The target was a type II toxin-antitoxin system RelE/ParE family toxin: MPKPIRLRPEAVAEATEARKWYEERSEAAAIGFLESLKDAFSQIEQRSGSHPVYDDPLRVVVLKKYPYIVLYRELADETEIVAIAHGRRKPGYWSDRLNQ

The starting binder was this nanobody, numbered sequentially along its chain: QVQLVESGGGLVQAGGSLRLSCAASGYTSSLQSMGWFRQAPGKEREGVAAMLLFLGIPLYADSVKGRFTISRDKGKNTVYLQMDSLKPEDTATYYCAAYTHIFSLGTADHWGQGTQVTVSS

Folding the sequences together gives this model.
Amino acid sequence: MPKPIRLRPEAVAEATEARKWYEERSEAAAIGFLESLKDAFSQIEQRSGSHPVYDDPLRVVVLKKYPYIVLYRELADETEIVAIAHGRRKPGYWSDRLNQ
Amino acid sequence: QVQLVESGGGLVQAGGSLRLSCAASGYTSSLQSMGWFRQAPGKEREGVAAMLLFLGIPLYADSVKGRFTISRDKGKNTVYLQMDSLKPEDTATYYCAAYTHIFSLGTADHWGQGTQVTVSS
């Protein structure tokens, strides 16, 4: 049975902020962003160990057509989405999230 | 502890529509998804639809795509399942489900008591 996938509160906020940004500019872009996220979560659920290591213990899925990455890690009983990061953000800004 | 209360089931002729609702109460702050499963007599319980609550992202089983729509009530922990173009094969007990993770059709953390949907030919 695949591990459940849970988003950290910070990742929820990041996804919500991104959705709002696209909604304010283009309804079609917002829909596409949400579909791209859905596809990324599905890929992680199906083959969580097959995606590239970004920075141990983090693995990455890059969104198609959107400048975001999904950073996640495997825990004992779940897969945790640590960040949904815009590619222009400072690498490593999520590091405190890994401590708990 | 989370309580799930379903309503809206009933008897309907094939081609008809029903709208199920499910209200969540209790410790709901940890919920990330809510959805619907169904179980017909002699069959395994199967996932029907689910929604990632904070983004409104839906997931549907192939058998119901285009006929069923999951939605949520903004500001409340209530989800709805609009069931259109109902078929006799949709006859089942429908269970509300809630998750502390994003949607999965195989596992939920909390279950409602179920509501019967019967579609006559």

All structures and effects on binding were computed with a model, not measured.

The first trial was L55->F, in the binder's CDR2 loop. With it in place, predicted binding was far weaker than for the starting design, our baseline. The leucine had rested against A15 and L34 on the target's helices, whereas the phenylalanine variant could not be placed reliably. Both side chains are hydrophobic, so the trouble may have been the ring's size and shape.

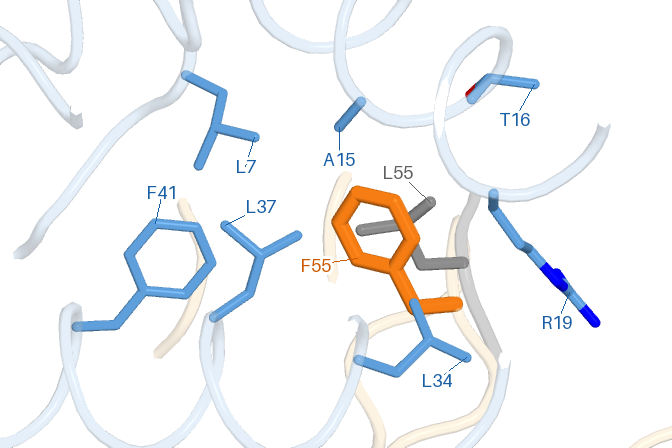
Binder substitution L55->F is shown near target A15 and L34, with the old side chain gray, the new one orange and target residues blue. Throughout, dashed lines are the polar contacts of just the one model drawn; the discussion ignores those that don't recur across predictions.

Trial two made H101->L/I102->W in CDR3, and the model said this greatly weakened the interface. Binder H101 had lain along target P4, I5 and R6. Its neighbor I102 had touched target I5, L7 and F41 while hydrogen bonding to I5 backbone to backbone, as paired strands do. The variant had no dependable binding mode. A bulky tryptophan could have disturbed that pairing, but the histidine's loss may also have mattered.

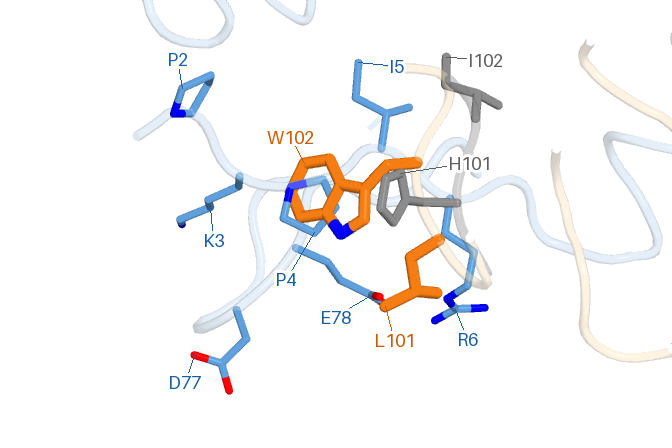
The H101->L/I102->W variant is laid onto the earlier design's pose, beside target P4, I5 and R6.

Back in CDR2, the F54->I/L55->A variant was predicted to be a far worse binder than the baseline. Binder F54 had contacted target L7 and V12, with its backbone hydrogen bonded to R19, and binder L55 had covered target A15 and L34. With both side chains smaller, no convincing complex emerged. Perhaps too much hydrophobic surface went at once.

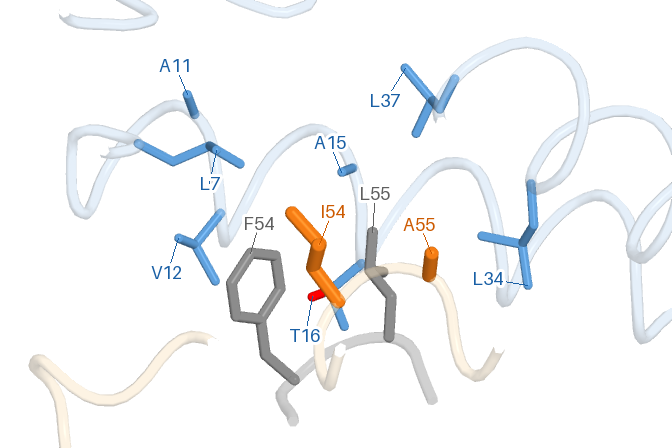
Binder substitutions F54->I/L55->A appear with target L7, V12, A15 and L34.

Trial four was I102->F alone, and with it, modelled binding was weaker than for the baseline. The isoleucine's contacts with target I5, L7 and F41 gave way to an uncertain placement. Since phenylalanine is also nonpolar, this suggested that the patch suited a compact, branched side chain better than a ring.

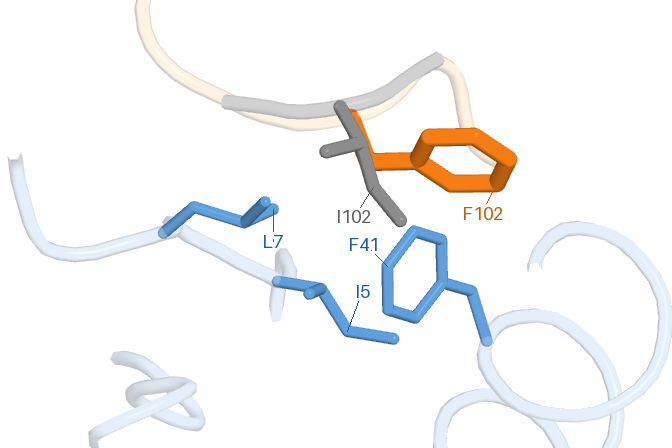
Binder substitution I102->F is shown with target I5, L7 and F41.

Next came F54->V/P58->Q in CDR2, which the model said strengthened the interface. Valine kept the contact with target V12 and the backbone hydrogen bond to R19, though it no longer reached L7. Glutamine made the same backbone hydrogen bond to target K38 as proline had. These contacts did not explain the gain, and neither substitution could take sole credit, but position 54 evidently did not need a ring. Both were carried into the new baseline.

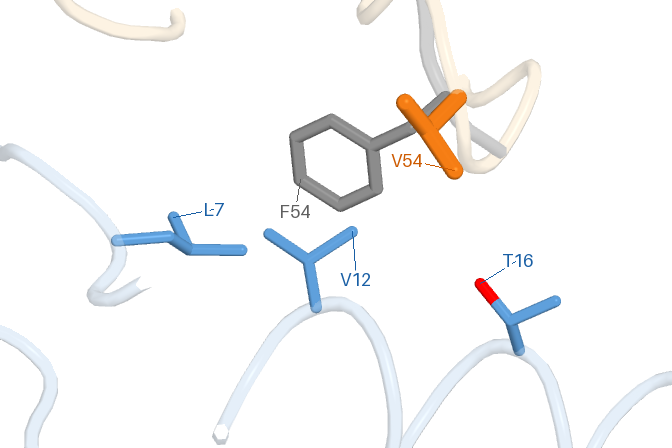
Binder substitution F54->V is shown with target L7, V12 and T16.

In trial six, the CDR3 variant I102->N/F103->Y was computed to be a much poorer binder than that baseline. Binder F103 had only grazed target E45, while I102 had sat against target I5, L7 and F41. The variant found no reliable position. A polar amide on that hydrophobic patch was a plausible cause, although the tyrosine was never tested separately.

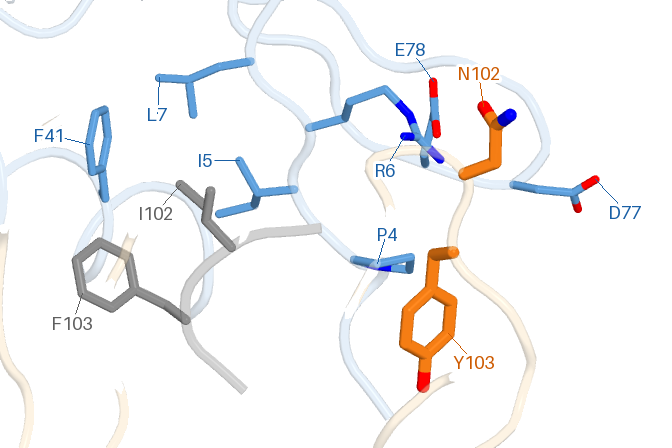
The I102->N/F103->Y variant is overlaid on the earlier design's pose, near target I5, L7 and F41.

With Q32->A/I57->M in place, binding was predicted to be far weaker than for the baseline. Binder Q32, in CDR1, had touched target L7 and hydrogen bonded to its backbone, and I57, in CDR2, had leaned on target L34 and K38. The new complex was too uncertain to interpret. Alanine has no side chain capable of hydrogen bonding, and methionine is longer and more flexible than isoleucine, so either could have contributed.

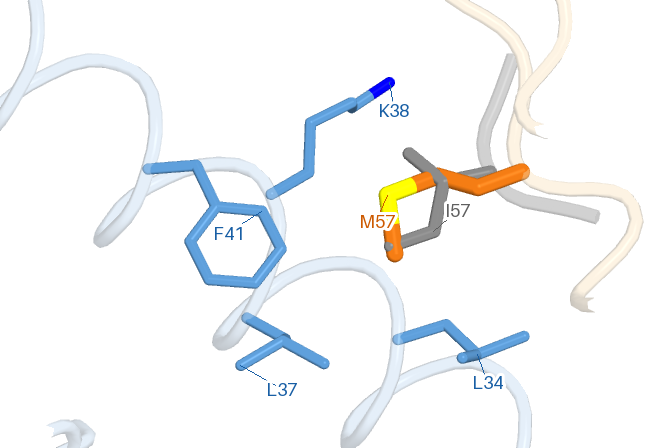
Binder substitution I57->M appears beside target L34, L37, K38 and F41.

Trial eight combined I57->N/I102->N, and according to the model it weakened the interface severely. One isoleucine had met target L34 and K38, the other I5, L7 and F41, and without them the binder had no clear placement. Asparagine is not very different in size, which pointed to the cost of burying polar groups against nonpolar surfaces.

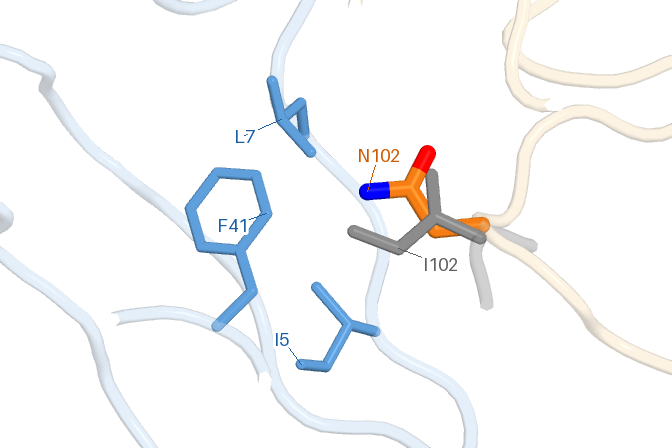
Binder substitution I102->N appears beside target I5, L7 and F41.

At the same positions, the I57->F/I102->R variant was predicted to bind far worse than the baseline. No trustworthy arrangement replaced the isoleucines' contacts. Arginine would have brought a charge to the hydrophobic patch around target F41, and phenylalanine might have crowded the helix at L34 and K38. Their effects could not be separated.

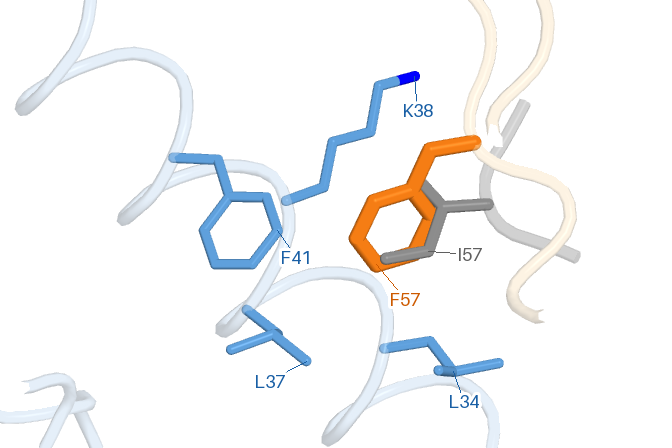
Binder substitution I57->F is drawn with target L34, L37, K38 and F41.

Trial ten was L55->K/I57->P, and with these in CDR2, computed binding fell far below the baseline. In that baseline, binder L55 touched target A15 and T16 and made a backbone hydrogen bond to R19, while I57 met target L34 and K38. The model could not settle the variant on the target. Lysine may have been repelled by R19, and proline may have distorted the loop.

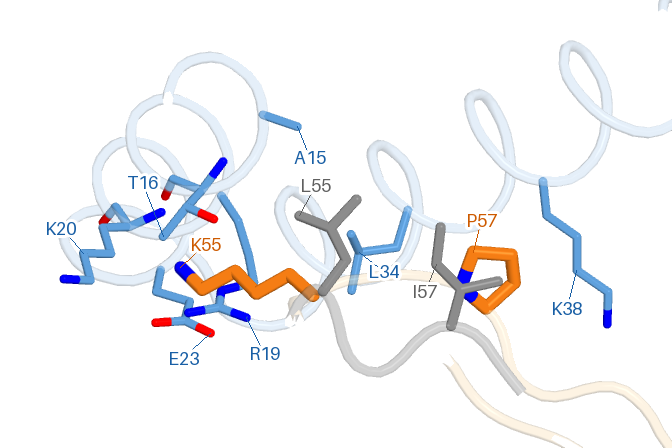
The L55->K/I57->P variant is laid onto the earlier design's pose, near target A15, T16, R19, L34 and K38.

Then came T100->A in CDR3, and the model said it made the interface stronger. Threonine and alanine alike only brushed target R6. The differences appeared elsewhere: binder L52 gained a contact with target L7, and binder H101 lost its contact with R6. The smaller side chain may have let the loops settle differently. This variant became the baseline.

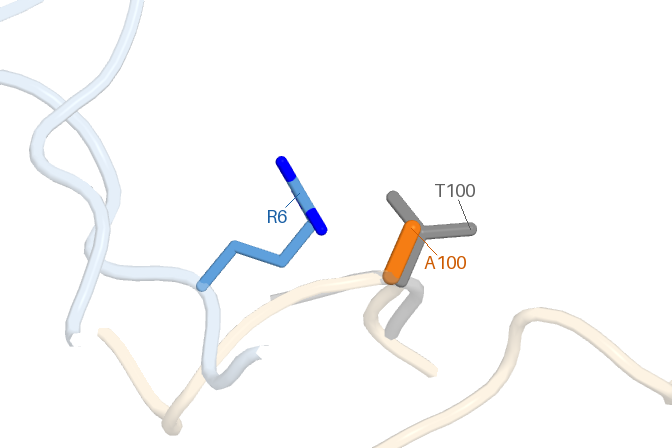
Binder substitution T100->A is drawn with target R6.

In trial twelve, the I57->P/T107->S variant was a far worse predicted binder than the baseline. Isoleucine had touched target L34, L37 and K38, and proline kept L34 and K38 but missed L37. Binder L52 also lost its contact with target L7. Position 107, in CDR3, merely skimmed target M1 before and after. Looser packing of CDR2 seemed the likelier explanation, though the serine could not be ruled out.

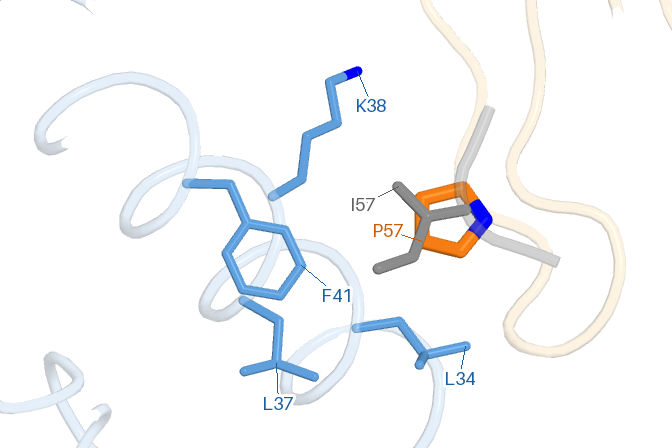
Binder substitution I57->P is shown against target L34, L37, K38 and F41.

With I57->T/L59->F in CDR2, binding was expected to be much weaker than for the baseline. Binder I57 had covered target L34, L37 and K38, while L59 had scarcely reached K38. The variant's contacts could not be established. Threonine is branched like isoleucine but smaller and more polar, so it may have covered the helix poorly, or the new ring at 59 may have fitted badly.

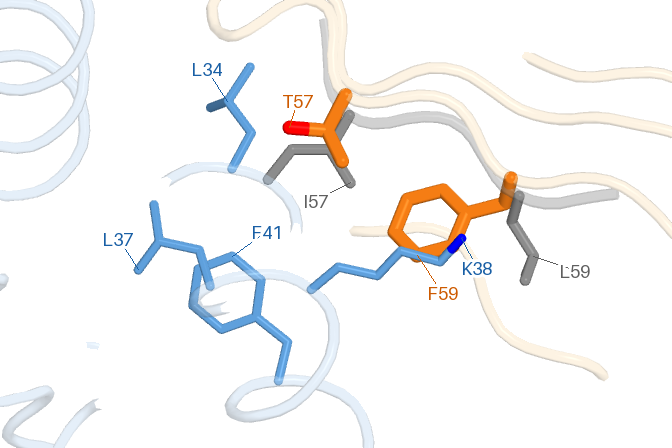
Binder substitutions I57->T/L59->F are shown against target L34, L37, K38 and F41.

Trial fourteen was Q32->F in CDR1, which the model said sharply weakened the interface. Glutamine had lain against target L7 and hydrogen bonded to its backbone, and the variant yielded no credible complex. An exposed strand backbone offers polar groups that a phenyl ring cannot satisfy. Loss of that bond would fit both this result and the earlier pair containing Q32->A.

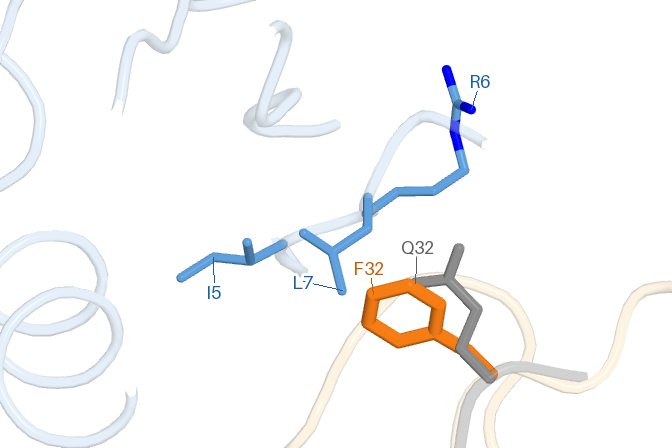
The Q32->F variant is overlaid on the earlier design's pose, beside target I5, R6 and L7.

The I57->W variant, in CDR2, was predicted to be a far poorer binder than the baseline. Where isoleucine had fitted against target L34, L37 and K38, tryptophan left the binder without a well-defined position. This substitution stood alone, so it showed that position 57 itself was sensitive, probably because there was little room for a large ring.

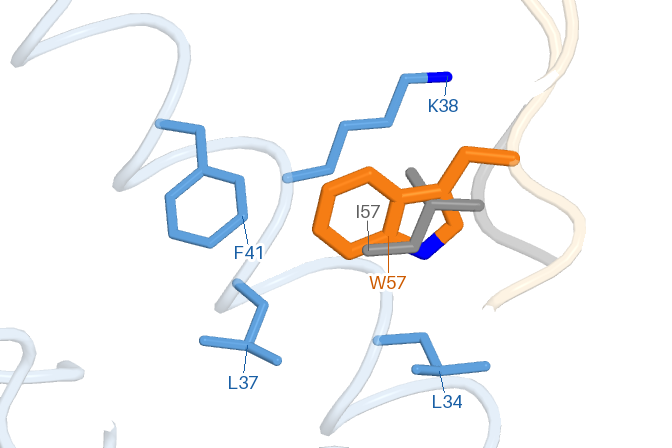
Binder substitution I57->W appears with target L34, L37, K38 and F41.

Trial sixteen made L52->M/G106->E, and with these in place, predicted binding was stronger than for the baseline. In CDR2, methionine kept leucine's contact with target L7 and also reached F41, while binder I102 gave up its contact with L7. In CDR3, position 106 hardly met target M1 as either glycine or glutamate. The longer, flexible methionine may have filled the hydrophobic patch better, but the glutamate could also have contributed. Both were kept.

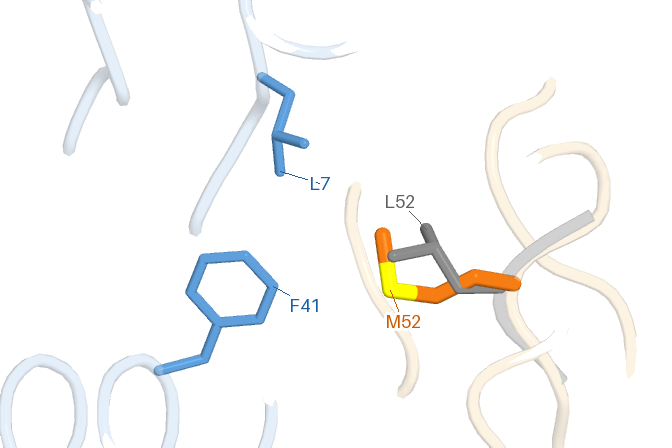
Binder substitution L52->M appears with target L7 and F41.

That made L52->M/F54->V/P58->Q/T100->A/G106->E the best design overall. Its interface was modelled with confidence, and it was predicted to bind far better than the starting nanobody.

Its sequence was: QVQLVESGGGLVQAGGSLRLSCAASGYTSSLQSMGWFRQAPGKEREGVAAMMLVLGIQLYADSVKGRFTISRDKGKNTVYLQMDSLKPEDTATYYCAAYAHIFSLETADHWGQGTQVTVSS

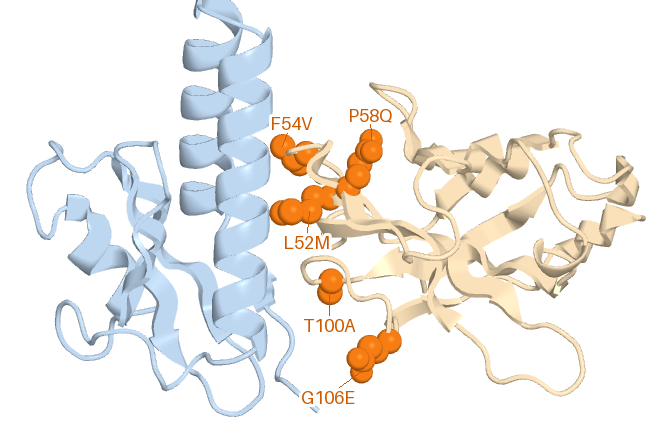
The whole final complex is shown with the target pale blue, the binder pale orange and the side chains that differ from the start as orange spheres.

So what did this target want from a binder? The predictions favored moderately sized aliphatic side chains over its nonpolar surfaces. Binder I102 covered target I5 and F41, and binder M52 covered L7 and F41. Along the target's helices, V12 was met by the binder's V54, A15 and T16 by its L55, and L34 and K38 by its I57. Binder L59 added contact with target K38, and binder H101 with P4.

The favored hydrogen bonds all involved backbone. Binder I102 paired with target I5, binder Q32 bonded to the main chain of target L7, and the CDR2 backbone engaged target R19 through positions 54 and 55 and K38 through position 58.

The predictions therefore favored keeping glutamine at binder position 32, leucine at 55 and isoleucine at 57 and 102, with a small alanine at 100. Binder M52 with E106, and V54 with Q58, were supported only as pairs. The clearest thing to avoid was an aromatic ring at 32, 55, 57 or 102, since each lowered predicted binding on its own. Polar or charged residues at 55, 57 or 102, and proline at 57, were also disfavored, although that evidence came only from paired substitutions.